Researcher: The target is a HEPN domain-containing protein from Clostridium: MERKVFIEGKNKSEQAYIGWESEELYLIGVKDGYKSSADDLLDKAILEGHKNRIDILDKYIFPIMFLYRHSIEISLKLIYRRVNGKIPTGHNLMTLWDRVDKDVLNLLNNDIKLKKLEEKYNTKIYRLNIDKKLLNEIKNLIKELQGIDSNGDVWRYLINKNGDLYFNKWKFIDYPNLKNTINYIYEFLDGLYCEVDEILVVRKS

The starting binder is a nanobody: QLQLVESGGGLVQAGGSMRLSCAASRNIAYYTVGWHRQAPGKQRELVAKILYDDTYYADSVKGRFTISRDNTKNTVYLQMNSLKVEDTAVYYCAAWSFVVNKEYWGQGTQVTVSS

Where do they meet?

Modeller: Mainly along a target helix, where acidic Glu187, Asp190, Glu195 and Glu198 lie among Tyr184, Phe188, Gly191, Leu192 and Cys194. The target's helical Leu134 and loop residues such as Ile130 extend the site. The nanobody's CDR1 and CDR2 loops meet the acidic residues, while CDR3 covers the hydrophobic patch. Numbering is sequential along each chain rather than by an antibody scheme. All structures and outcomes here are computed and would need experimental confirmation.

Researcher: Each step is compared with the reference, the best design so far. What does Tyr30Thr do in CDR1?

Modeller: Tyr30 rests against the target's Gly191, Cys194 and Glu195, and hydrogen-bonds to that glutamate. The substitution is computed to be unfavorable. The variant has no reliable binding pose; in this background, the lost ring and hydrogen bond may be hard to spare.

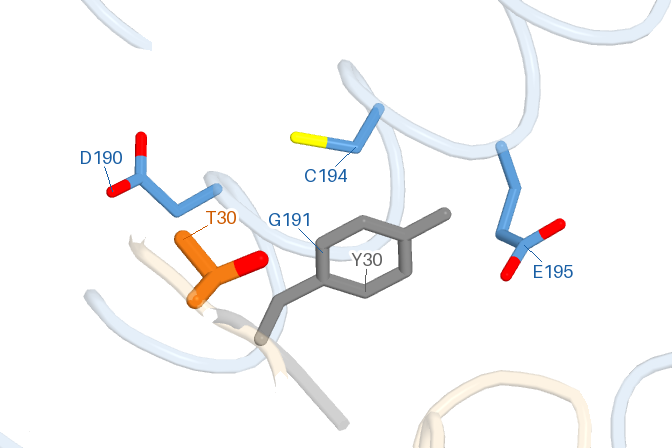
Tyr30Thr beside target Asp190, Gly191, Cys194 and Glu195, with the old side chain gray, the new one orange and target residues blue. Throughout, dashed lines are the polar contacts of just the one model drawn; the text follows the consensus of the predictions, so the two can differ.

Researcher: And its neighbor, with Tyr31His?

Modeller: Tyr31 also hydrogen-bonds to the target's Glu195. Histidine here is computed to be unfavorable, and its placement is uncertain. It can form hydrogen bonds, but may be too short to reach the same carboxylate.

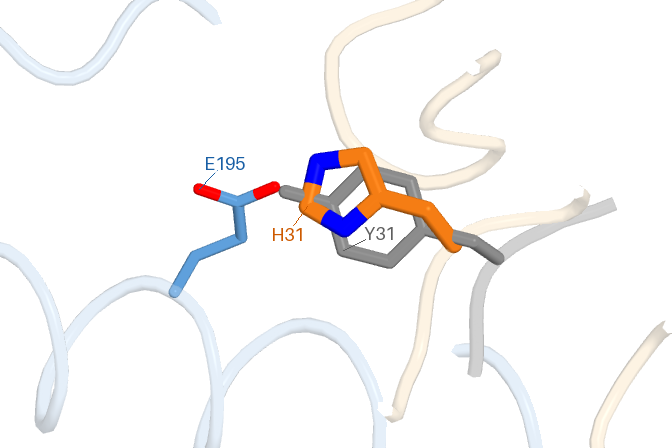
Tyr31His with target Glu195.

Researcher: What about Val99Lys in CDR3?

Modeller: Val99 nestles against the target's Ile130, Phe188 and Gly191. This step is computed to be unfavorable, with no dependable model of the complex. A charged amine would probably pay a price for leaving water to enter that nonpolar patch.

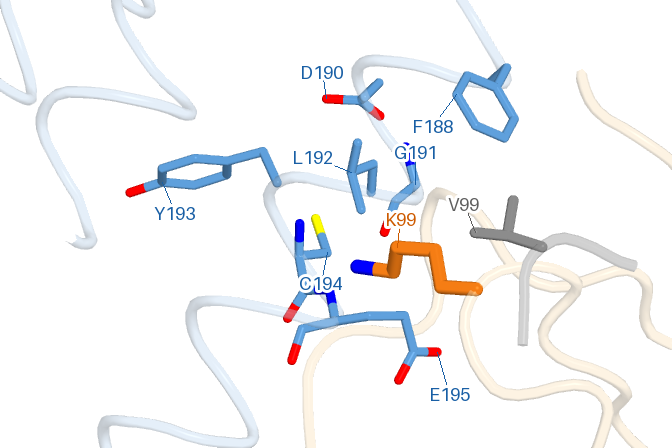
Val99Lys overlaid on the reference pose, near target Phe188, Gly191 and Leu192.

Researcher: How does Tyr52Arg fare in CDR2?

Modeller: Tyr52 lies against the target's Glu187 and hydrogen-bonds to Asp190. Replacing it with arginine is computed to be unfavorable. The new contacts are unresolved, but the result suggests that a positive charge near acidic residues does not automatically replace a tyrosine's fit.

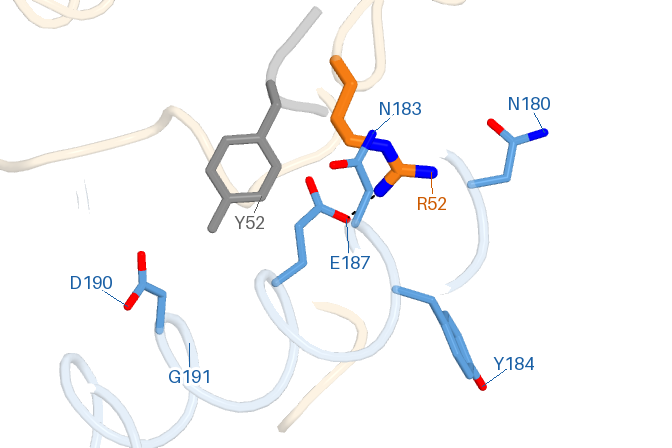
Tyr52Arg with target Tyr184, Glu187 and Asp190.

Researcher: Back in CDR1, what happens with Tyr30Arg?

Modeller: It removes the ring that meets the target's Gly191, Cys194 and Glu195, and is computed to be unfavorable. No trustworthy pose emerges. A long, charged side chain may be poorly suited to the helix surface around the glycine.

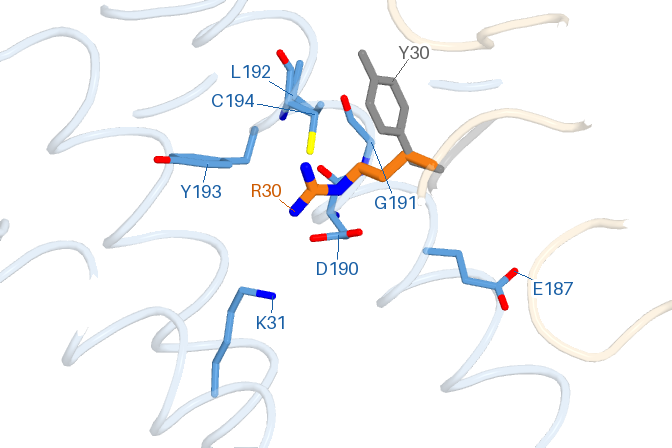
Tyr30Arg overlaid on the reference pose, near target Asp190, Gly191 and Cys194.

Researcher: And Asn27Ser in the same loop?

Modeller: Asn27 only grazes the target's Cys194. Serine is computed to be unfavorable, leaving the binding arrangement uncertain. So faint a contact does not explain the result; an effect on loop shape is possible.

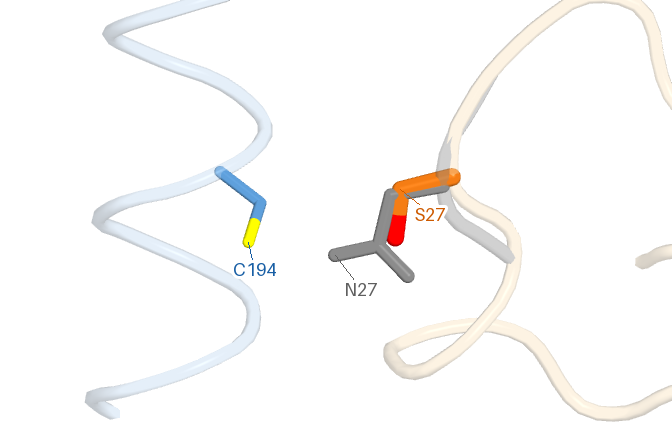
Asn27Ser overlaid on the reference pose, with target Cys194.

Researcher: What does Tyr30Lys give?

Modeller: The tyrosine's packing on the target helix and its hydrogen bond to Glu195 are again at stake. Lysine is computed to be unfavorable and cannot be placed reliably. As with arginine, a flexible, charged chain seems a poor substitute here.

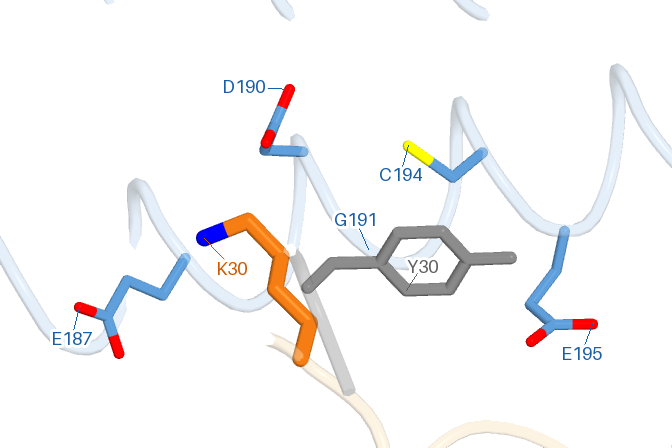
Tyr30Lys with target Asp190, Gly191, Cys194 and Glu195.

Researcher: How about Val99Ile?

Modeller: This adds a carbon to the valine that meets the target's Ile130, Phe188 and Gly191. The change is computed to be unfavorable, without a convincing pose. Since isoleucine is also hydrophobic and branched, the likely problem is limited room.

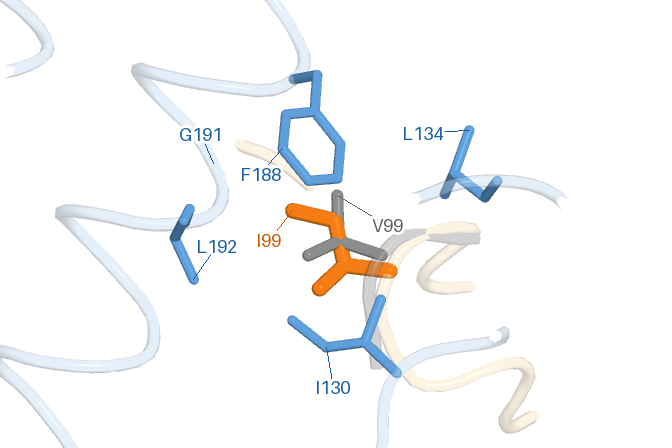
Val99Ile with target Ile130, Leu134, Phe188 and Gly191.

Researcher: What of Ser97Arg, also in CDR3?

Modeller: Ser97 makes only glancing contact with the target's Glu195. Arginine at this position is computed to be unfavorable. The geometry is too uncertain to establish a salt bridge, and the extra bulk may disturb the loop.

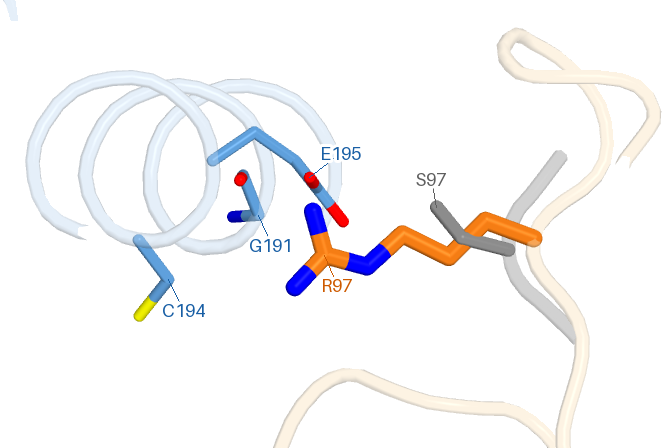
Ser97Arg overlaid on the reference pose, near target Gly191, Cys194 and Glu195.

Researcher: And Arg26Trp in CDR1?

Modeller: Arg26 leans on the target's Glu198 and forms a salt bridge with it. The swap is computed to be unfavorable. Where tryptophan would sit is unclear, but its neutral ring cannot preserve the charge pairing, which plausibly matters.

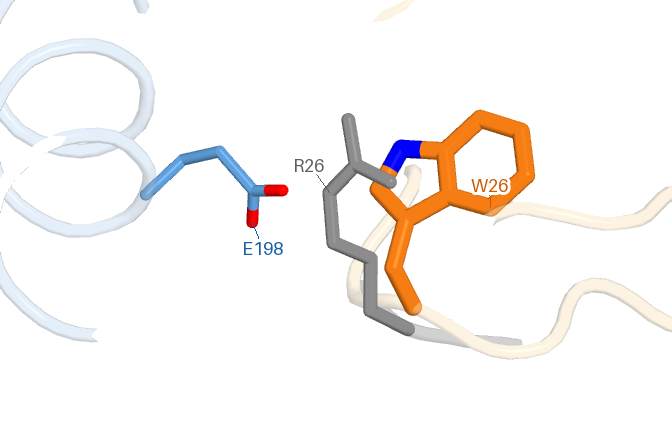
Arg26Trp overlaid on the reference pose, with target Glu198.

Researcher: What does Val100Ser do in CDR3?

Modeller: Val100 sits against the target's Glu195. This step is computed to be unfavorable and yields no well-defined complex. Glutamate has a nonpolar stem below its charged tip, which valine may cover better than a small, polar serine.

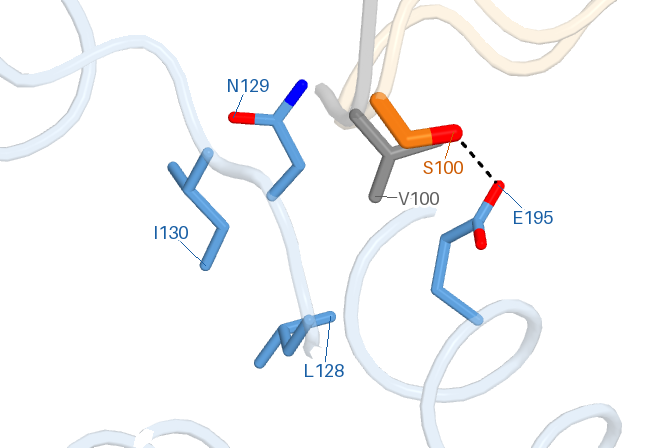
Val100Ser with target Leu128, Asn129, Ile130 and Glu195.

Researcher: And Val99His?

Modeller: Val99 occupies the patch formed by the target's Ile130, Phe188 and Gly191. Histidine is computed to be unfavorable, again with an unreliable pose, so the starting design remains the reference. Lysine, isoleucine and histidine are all larger than valine, consistent with a tight space.

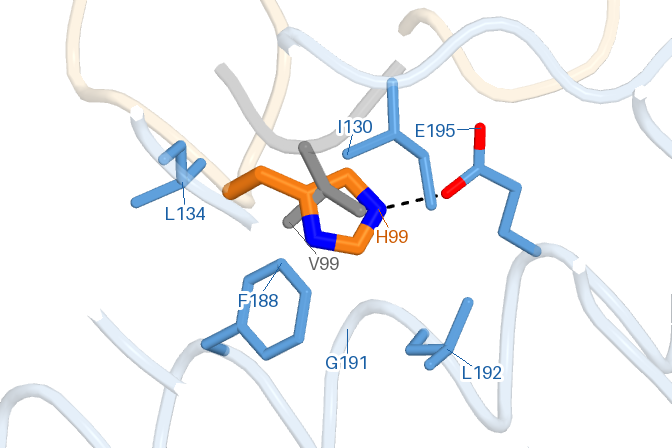
Val99His with target Ile130, Phe188, Gly191 and Leu192.

Researcher: What happens with Leu51His in CDR2?

Modeller: Leu51 just brushes the target's Glu187. The substitution is computed to be favorable and enters the reference. His51 hydrogen-bonds to Glu187, which leucine's side chain cannot do. Giving that carboxylate a polar partner probably helps anchor CDR2.

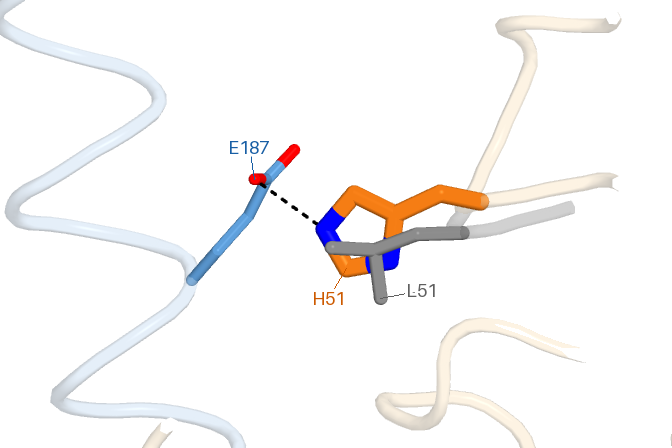
Leu51His with target Glu187.

Researcher: With His51 in place, what does Tyr30Thr do?

Modeller: In this reference, Tyr30 still meets the target's Gly191, Cys194 and Glu195, with the hydrogen bond to Glu195. This time threonine is computed to be favorable, and it is carried forward. Thr30 fits against the target's Asp190, Gly191 and Cys194, while the binder's framework residue Gln1 gains contact with target Tyr126.

The backgrounds for the two Tyr30Thr steps differ only at position 51, so the reversal depends on His51. Perhaps, with CDR2 anchored, the tyrosine's hydrogen bond becomes dispensable and a compact residue lets CDR1 settle against the helix.

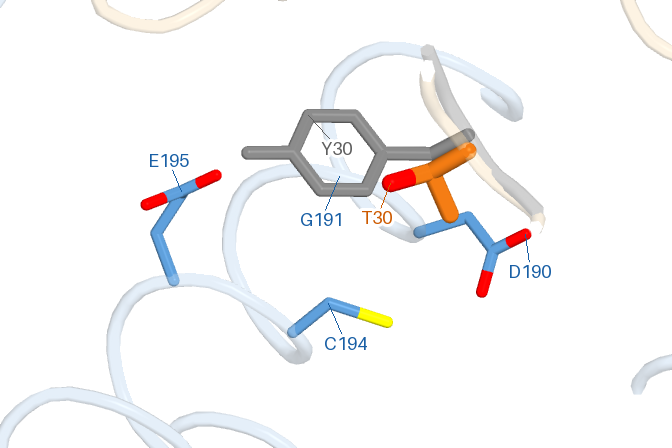
Tyr30Thr with target Asp190, Gly191, Cys194 and Glu195.

Researcher: What about Ala29Arg next door?

Modeller: Ala29 has no consistent contact with the target. Arginine is computed to be favorable, joining His51 and Thr30 in the reference. It forms a salt bridge with the target's Asp190, and His51 now also packs against Glu187. The likely benefit is a new charge pair from a position with no steady interaction to lose.

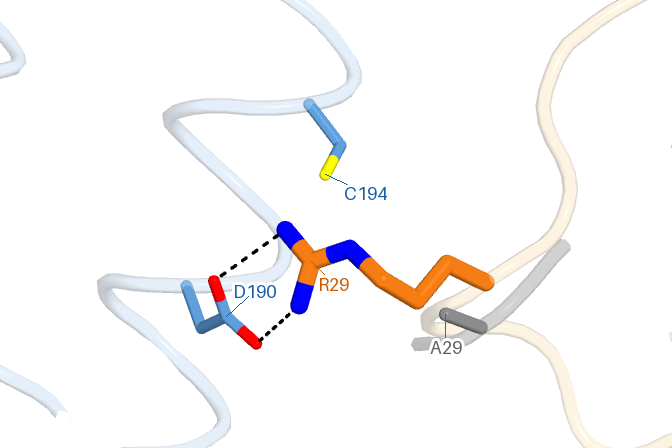
Ala29Arg with target Asp190 and Cys194.

Researcher: How does Tyr52Lys compare with that reference?

Modeller: Tyr52 still rests on the target's Glu187 and hydrogen-bonds to Asp190. The step is computed to be roughly neutral, so tyrosine stays. Lys52 forms salt bridges with both acids, and the binder's Val99 gains contact with target Leu192. Those gains may simply offset the loss of the ring and its hydroxyl. Arginine here was assessed in the starting background, so the two charged residues cannot be compared directly.

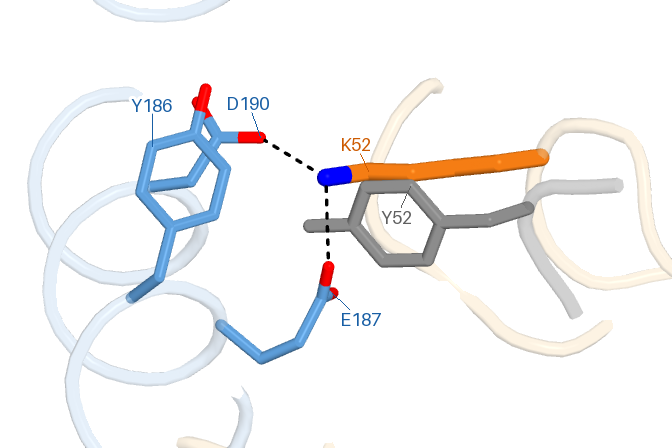
Tyr52Lys with target Tyr186, Glu187 and Asp190.

Researcher: And Asn27Ile?

Modeller: In the current reference, Asn27 lightly touches the target's Glu198. Isoleucine is computed to be unfavorable and is not kept. It only skims the target's Cys194, Asp197 and Glu198, while the binder's His51 loses its packing against Glu187. Together with the serine result, this suggests that asparagine supports the loop's shape, though the contacts do not establish that.

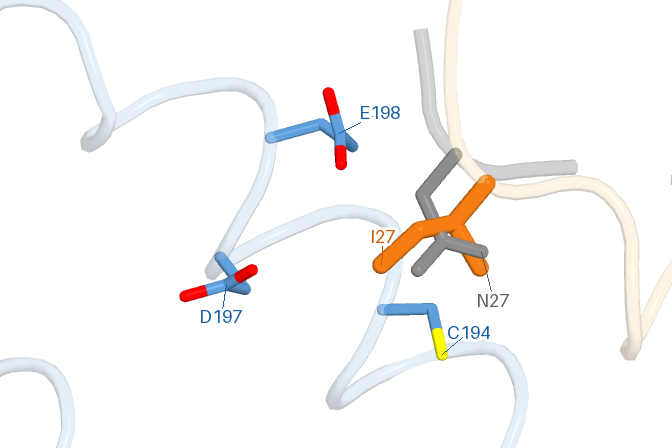
Asn27Ile with target Cys194, Asp197 and Glu198.

Researcher: Which design ranks highest overall?

Modeller: The Ala29Arg/Tyr30Thr/Leu51His variant: QLQLVESGGGLVQAGGSMRLSCAASRNIRTYTVGWHRQAPGKQRELVAKIHYDDTYYADSVKGRFTISRDNTKNTVYLQMNSLKVEDTAVYYCAAWSFVVNKEYWGQGTQVTVSS

It is computed to be far more favorable than the start, and its interface is predicted with confidence.

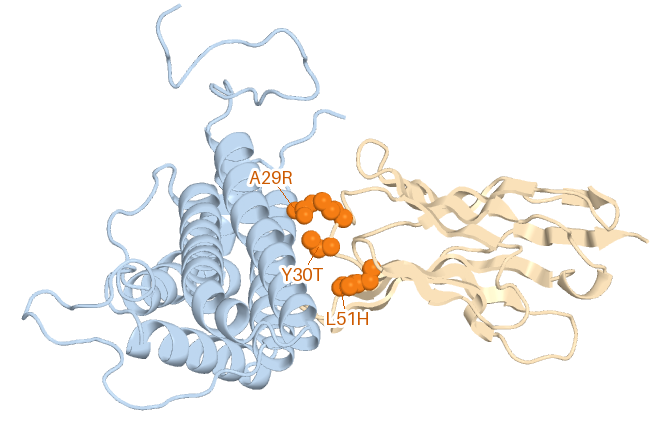
The final complex, with the target pale blue, the binder pale orange and side chains that differ from the start as orange spheres.

Researcher: What does this target want from a binder, then?

Modeller: The predictions favor a closely fitting hydrophobic CDR3 beside polar partners for the acidic helix. The binder's Phe98 covers the target's Leu134, Tyr184, Glu187 and Phe188, although no substitution tests its importance. Position 99 favors a small, nonpolar valine against target Ile130, Phe188 and Gly191, and position 100 favors valine over serine against Glu195.

Along the helix, the binder's His51 hydrogen-bonds to target Glu187, Tyr52 to Asp190 and Tyr31 to Glu195. Lysine serves about equally at 52 in the final background. The binder's Arg29 pairs with Asp190, while Arg26 now forms its salt bridge with Glu195 and still rests on Glu198. At binder position 30, compact threonine is preferred once His51 is present.

The predictions argue against enlarging Val99, replacing Asn27, putting histidine at 31 or trading Arg26 for tryptophan. They also discourage adding positive charge merely because the site is acidic: arginine at 30, 52 or 97 and lysine at 30 or 99 are all computed to be unfavorable in the starting background. Added charge appears most useful where it reaches a carboxylate without displacing existing packing.